# Shaping a minibinder against clitocypin

The binder covers a patch of strands and loops, rich in prolines and aromatic rings and bordered by acidic residues, on clitocypin, a cysteine proteinase inhibitor from Laccaria. The binder has 65 residues, arranged as an opening loop and two helices.

Target sequence: MSFESGYWSLKAGPVIGVGGMYATENGLGNIVSIAAQVPSTAERQVWKISVVEPKEENIFTIVLHNDGGTPGEESWSLRDKFPVPHGPISTSEEISQWRITRADNGLPSSHPIISIQPITPATGGAWFVGTEGDRLVIIPFPIDVEQPPVWQATPHHN

Starting design: SDYFRGGITEEEYEEYVKAVMAEARLRMKIKRRGGKATPEEEKELKEMEERIKELEDFLIEKQNQ

Co-folded model of the target and the binder:
């Protein structure tokens, strides 16, 4: 079953420490980080994730949910416009596309486990969004490695 | 076609990705063993990192044309 459009918080996996760490916006143009979910961060941890047609390609946009706050759009982006090892994820007004794939058993779930990848040419290795310290970064994973970085998507709003 | 700015070719990108993945593979081999890199592995990693940087600088320069 494919990942579904919606409003999601993204918990970094595997769980590190108590309470989990979530993808967090830090101002337009700044690096997306992971942080605990507390009142001071929670408004910056909700992402509107929308499927791009055709749905079969698993292509999505990832934009900060703005619940009456700052106008404009903040979308995940790569600084260099192509993946580099440990390159940071930052926010930009230019909307980028990402491949989001279920990394669990694929059954219906309210909290699916996913992998997130930049869109690249059909060749080369696999690049995944993961973390380094508290920053979201692109991590290269050769095809013969263990489970790549994953995220747990947690529904927002009701 | 031209996924990247500056006309970076698929072949140029493939060369970069192969170099990156070779280094990642070696680092994971060392990690799975539980030990430290041997002197030979340290030399190999240094050479890989130098090659990766050369390729990366080339791609970034083309991107910024």
């Amino acid at each position: 079953m494919s990942f579904e459009s919606g409003y999601w918080s993204l918990k970094a996996g595997p769980v590190i420490g108590v309470g989990g760490m979530y993808a967090t916006e830090n101002g337009l143009g700044n690096i997306v980080s992971i942080a605990a979910q507390v009142p001071s961060t929670a408004e910056r941890q909700v992402w509107k994730i929308s499927v791009v047609e055709p749905k079969e390609e698993n292509i999505f946009t990832i934009v900060l949910h703005n619940d009456g706050g700052t106008p404009g759009e903040e979308s995940w982006s790569l600084r260099d416009k192509f993946p580099v090892p440990h390159g940071p994820i930052s926010t930009s007004e230019e909307i980028s596309q990402w491949r989001i794939t279920r990394a669990d058993n694929g059954l219906p779930s309210s909290h699916p486990i996913i992998s997130i990848q930049p869109i690249t040419p059909a060749t080369g290795g696999a690049w995944f969004v993961g973390t380094e310290g508290d920053r979201l970064v692109i991590i290269p994973f050769p095809i013969d490695v263990e489970q790549p970085p994953v995220w747990q998507a947690t529904p927002h709003h009701n | 076609s031209d996924y990247f700015r500056g006309g970076i070719t698929e072949e140029e990108y493939e060369e970069y990705v192969k170099a990156v993945m070779a280094e990642a593979r070696l680092r994971m081999k060392i990690k799975r063993r539980g030990g430290k890199a041997t002197p030979e592995e340290e030399k190999e990693l240094k050479e890989m990192e130098e090659r990766i940087k050369e390729l990366e600088d080339f791609l970034i320069e083309k991107q910024n044309q």

All structures and outcomes here come from computation, and none was measured at the bench. Each trial alters the working design, meaning the best so far, and is compared with it. Residues named with numbers up to 65 are the binder's, and higher ones are the target's.

## Trial 1: R25F

R25, on the first helix, rests against the target's P142 and forms a salt bridge with D144. What is the predicted effect of R25F on binding?

Result: Negative. The variant cannot be placed reliably on the target and is dropped. Phenylalanine probably fails to make up for the positive charge lost beside D144.

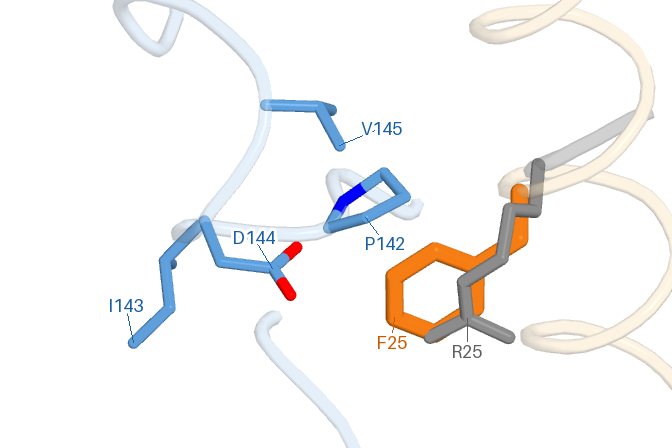
R25F near target P142, I143, D144 and V145, with the old side chain gray, the new one orange and the target's residues blue. The close-ups each come from a single predicted structure, whose polar contacts are dashed; the text counts only contacts that most of the models share.

## Trial 2: Y13F/V17I

On the first helix, Y13 lies against the target's F82, while V17 grazes W127. Does Y13F/V17I retain, exceed or fall short of the working design's predicted binding?

Result: It falls far short and is discarded. No dependable binding arrangement emerges. The missing hydroxyl, the bulkier branched residue at 17, or both could be responsible.

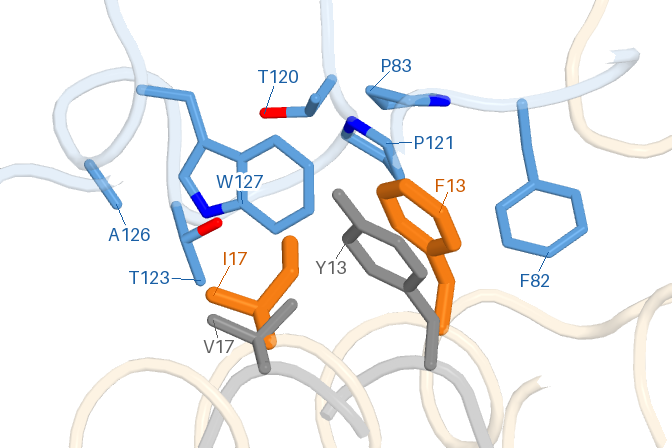
Y13F/V17I with target F82, P83, T120, P121 and W127.

## Trial 3: M21K

M21, midway along the first helix, contacts the target's strand residues G125 to W127 and P140 to P142. Is M21K expected to enhance or reduce affinity?

Result: Expected to reduce it sharply, so methionine stays. The variant has no well-defined fit, probably because burying a charge against this nonpolar surface is costly.

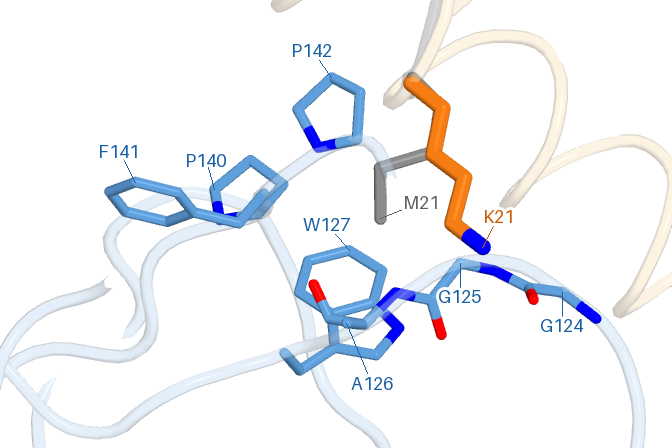
M21K laid onto the earlier design's pose, beside target A126, W127, P140 and F141.

## Trial 4: I8Y

I8, in the opening loop, makes no lasting contact with the target. Does I8Y improve predicted binding, or is it a liability?

Result: Neither; it is neutral and is not adopted. Tyrosine only brushes the target's F82, apparently too lightly to matter.

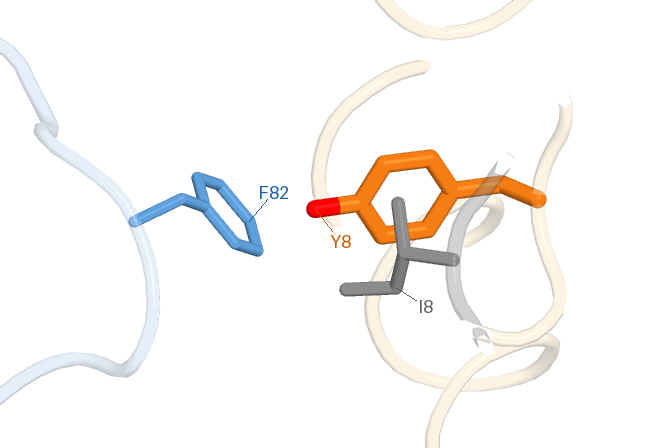
I8Y with target F82.

## Trial 5: V20A

V20, on the first helix, nestles against the target's P85, W127 and P140. How does V20A affect computed binding?

Result: Negatively, and valine stays. Alanine loses P140 and scarcely reaches P85 and W127, which suggests that it leaves this hydrophobic spot underfilled.

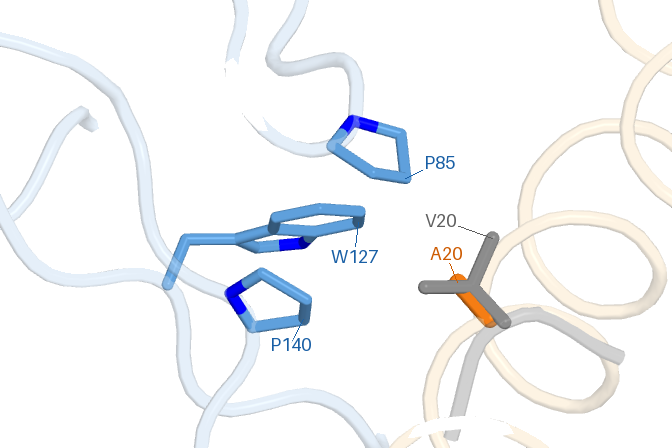
V20A with target P85, W127 and P140.

## Trial 6: R25Q

R25 still touches the target's P142 and pairs with D144. Does R25Q retain, exceed or fall short of the working design's modelled binding?

Result: It falls far short and is rejected. Its position on the target is uncertain. Glutamine is polar but, like phenylalanine, uncharged, strengthening the inference that charge matters here.

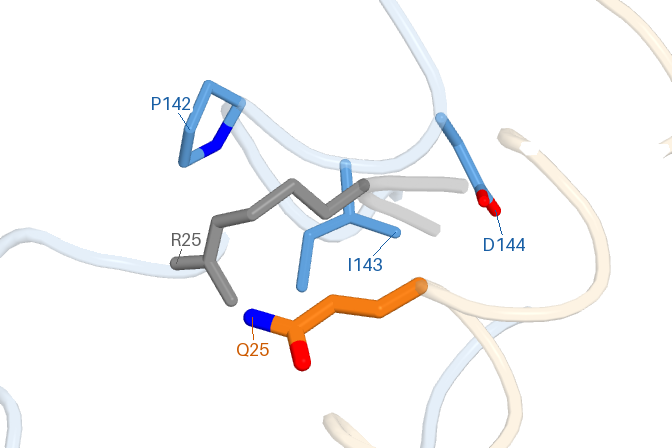
R25Q with target P142, I143 and D144.

## Trial 7: M21F/I60R

M21 covers the target's strands around W127 and P140, and I60, on the second helix, leans on F82. Is M21F/I60R expected to enhance or reduce affinity?

Result: Expected to enhance it, and this becomes the working design. F21 spreads from the target's G124 to W127, keeping P140 and F141 but leaving P142. R60 keeps F82 and adds a salt bridge to D80.

Elsewhere, the binder's Y13 moves from F82 to P83, Y16 hydrogen-bonds to the P83 backbone, and K31 pairs with E146. A flat ring plausibly suits the exposed backbone of glycines, and arginine suits an acidic neighbor, but neither change can be credited alone.

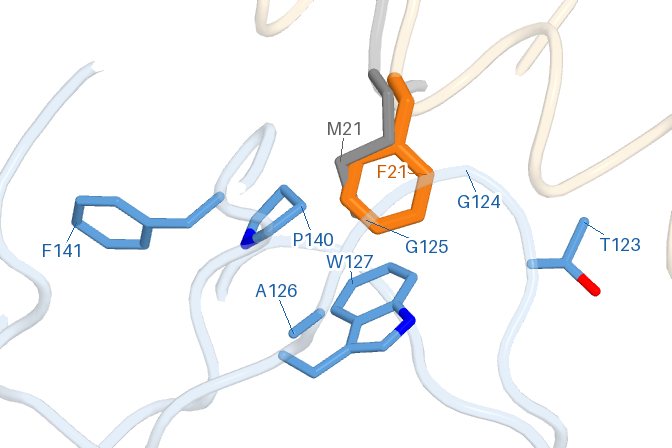
M21F with target G124 to W127, P140 and F141.

## Trial 8: F21L

F21 now spans the target's G124 to W127, P140 and F141. Does F21L improve modelled binding, or is it a liability?

Result: It is a large liability, so phenylalanine stays. Leucine holds only A126 and W127, and the binder loses its Y16 hydrogen bond and K31 salt bridge, though Y13 and E10 gain contacts. Hydrophobicity alone seems insufficient, since leucine lacks both the ring's breadth and methionine's reach.

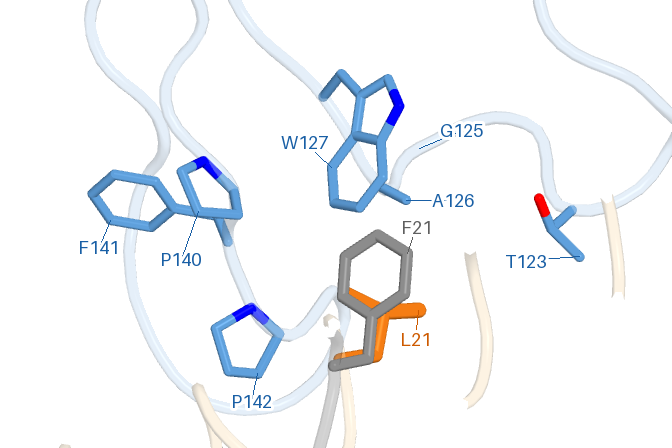
F21L with target G125 to W127 and P140 to P142.

## Trial 9: F21L/R60L

F21 lies across the target's strands, while R60 touches F82 and pairs with D80. What is the predicted effect of F21L/R60L on binding?

Result: Strongly negative, and neither change is kept. L21 meets A126 and P140 to P142 but misses the glycines and W127. L60 retains F82 without the salt bridge. F21L was already very costly alone, so the share due to R60L is unclear.

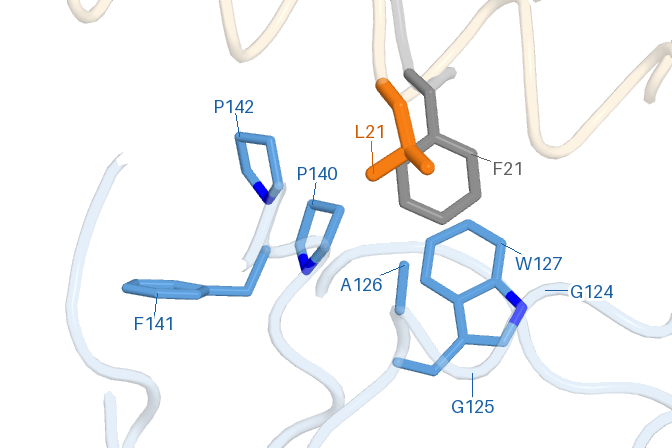
F21L with target G124 to W127 and P140 to P142.

## Trial 10: F4L

In the working design, the loop residue F4 contacts the target's K81, F82 and P121. Does F4L retain, exceed or fall short of that design's computed binding?

Result: It roughly retains it and is not adopted. Leucine finds no stable contact, while the binder's Y13 gains T123 and Q63 gains D80. The ring at position 4 appears dispensable.

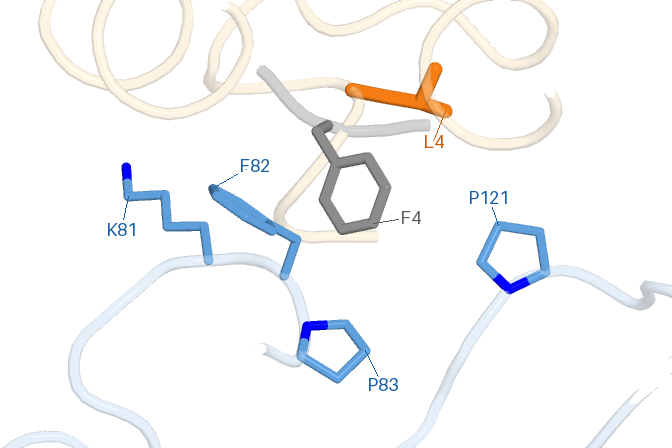
F4L with target K81, F82, P83 and P121.

## Trial 11: F21L/M28K

F21 covers the target's W127 region, and M28, two helical turns along, meets F141, P142 and V145. Is F21L/M28K expected to enhance or reduce affinity?

Result: Expected to reduce it greatly, and both changes are dropped. L21 touches only I143, K28 just skims P142, and the binder's V20 loses W127. Lysine may suit this nonpolar patch poorly, but F21L could explain the decline by itself.

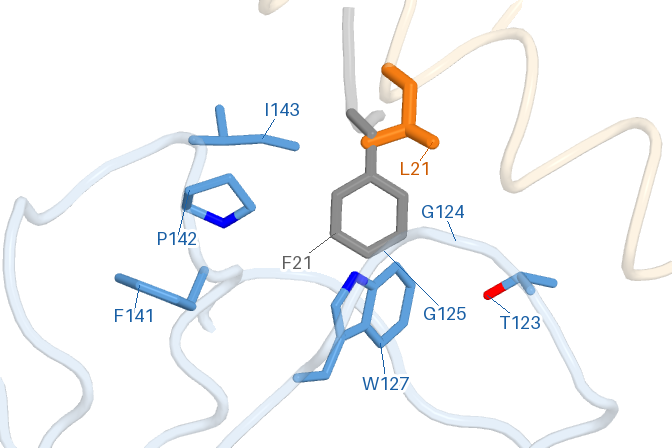
F21L with target G124, G125, W127 and F141 to I143.

## Trial 12: A24W/E56F

A24, on the first helix, sits against the target's P142. E56, on the second, is at the fringe of F82, V84 and P85. Does A24W/E56F improve predicted binding, or is it a liability?

Result: It is a severe liability and is set aside. No trustworthy arrangement of the complex appears. Tryptophan may be too large for alanine's space, although E56F could also contribute.

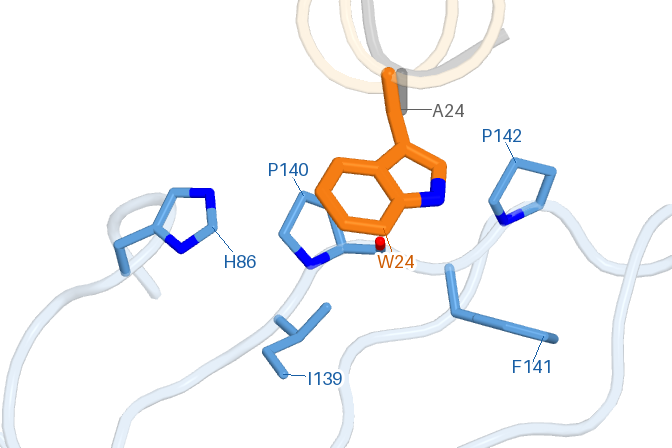
A24W with target H86 and I139 to P142.

## Trial 13: V17Q

V17 now rests on T123 in a target loop. What is the modelled effect of V17Q on binding?

Result: Positive, and Q17 joins the working design. It hydrogen-bonds to the target's W127 and the backbone of P121. The binder's Y13 gains a hydrogen bond to T120, F21 trades F141 for T123, and A24 shifts from P142 to F141. The benefit may come from the new polar contacts or from removing a branched side chain beside the loop.

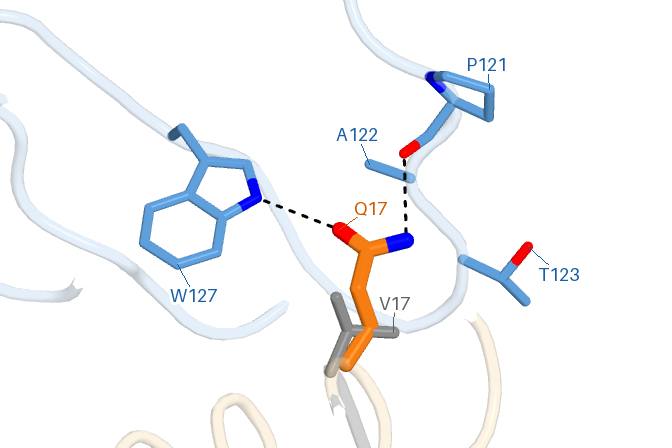
V17Q with target P121, A122, T123 and W127.

## Trial 14: R5P/E56I

R5, in the opening loop, has no persistent partner on the target, and E56 only grazes F82, V84 and P85. Does R5P/E56I retain, exceed or fall short of the working design's predicted binding?

Result: It exceeds it, and both changes carry forward. I56 settles against the target's V84, while P5 makes no lasting contact. The binder's Y16 gains W127, and Q63 hydrogen-bonds to D80. Isoleucine plausibly matches valine better than glutamate does, and proline may restrain the loop, but their contributions cannot be separated.

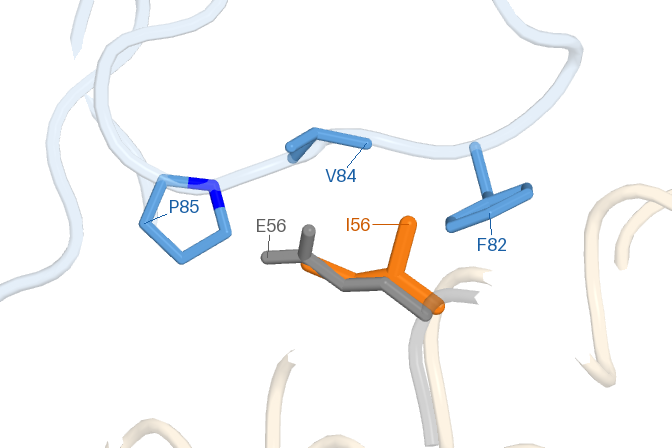
E56I with target F82, V84 and P85.

## Trial 15: Q17A/R25K

Q17 hydrogen-bonds to the target's P121 backbone and W127, and R25 by now contacts only P142. Is Q17A/R25K expected to enhance or reduce affinity?

Result: Expected to do neither, so the working design stands. A17 touches T123, and K25 preserves both the P142 contact and the positive charge. Glutamine's hydrogen bonds seem dispensable, perhaps offset by new contacts from the binder's Y3, I8 and E10.

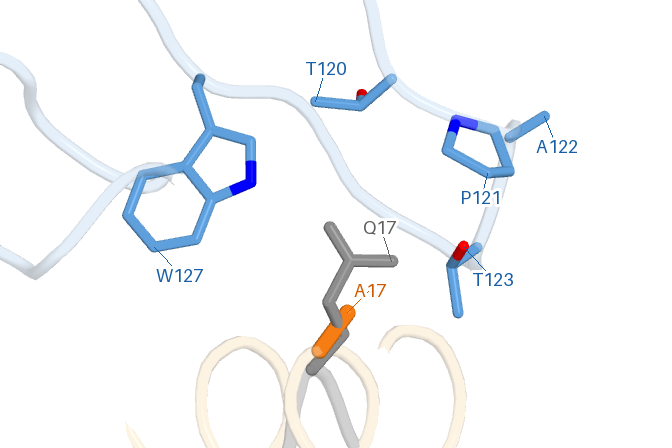
Q17A with target T120 to T123 and W127.

## Trial 16: F4L/Q17A

F4 no longer has a steady hold on the target, while Q17 links the P121 backbone and W127. Does F4L/Q17A improve computed binding, or is it a liability?

Result: Neither; it is neutral and is not kept. L4 reaches the target's P121, A17 meets T123, and the binder's Y13 switches its hydrogen bond from T120 to W127. Alanine is again tolerated, suggesting that losing valine may have mattered more than gaining glutamine.

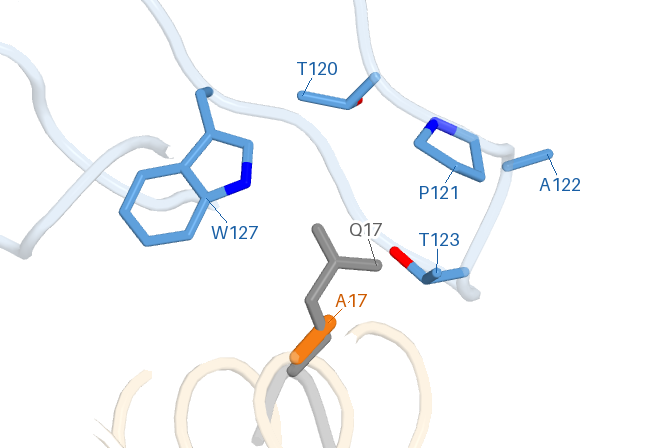
Q17A beside target T120, P121, A122, T123 and W127.

## Which design comes out best?

The design from trial 14, carrying R5P/V17Q/M21F/E56I/I60R, is predicted to bind far better than the start, and its interface is modelled with confidence.

Final design: SDYFPGGITEEEYEEYQKAVFAEARLRMKIKRRGGKATPEEEKELKEMEERIKELIDFLREKQNQ

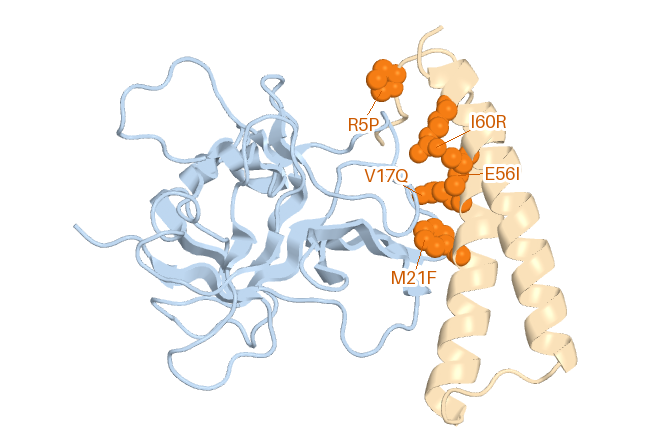
The whole final complex, with the target pale blue, the binder pale orange and side chains that differ from the start as orange spheres.

## What does this target want from a binder?

The predictions favor a closely fitted nonpolar face on the first helix, covering the target's G124 to W127 and P140 to P142. Phenylalanine at binder position 21 is its center, supported by valine at 20, alanine at 24 and methionine at 28. Nearby, the tyrosines at 13 and 16 hydrogen-bond to the target's T120 and P83 backbone, and position 17 takes glutamine or alanine.

They also favor positive charge near the acidic borders: arginine or lysine at binder position 25, R32 paired with the target's D144, and R60 with D80. On the second helix, nonpolar I56 and L59 cover the target's V84 and F82, while Q63 hydrogen-bonds to D80 and K81. Binder loop positions 4 and 8 tolerate the changes tried.

The predictions disfavor lysine or leucine at 21, alanine at 20 and the uncharged replacements tried at 25. They also count against Y13F/V17I and A24W/E56F, though only as pairs.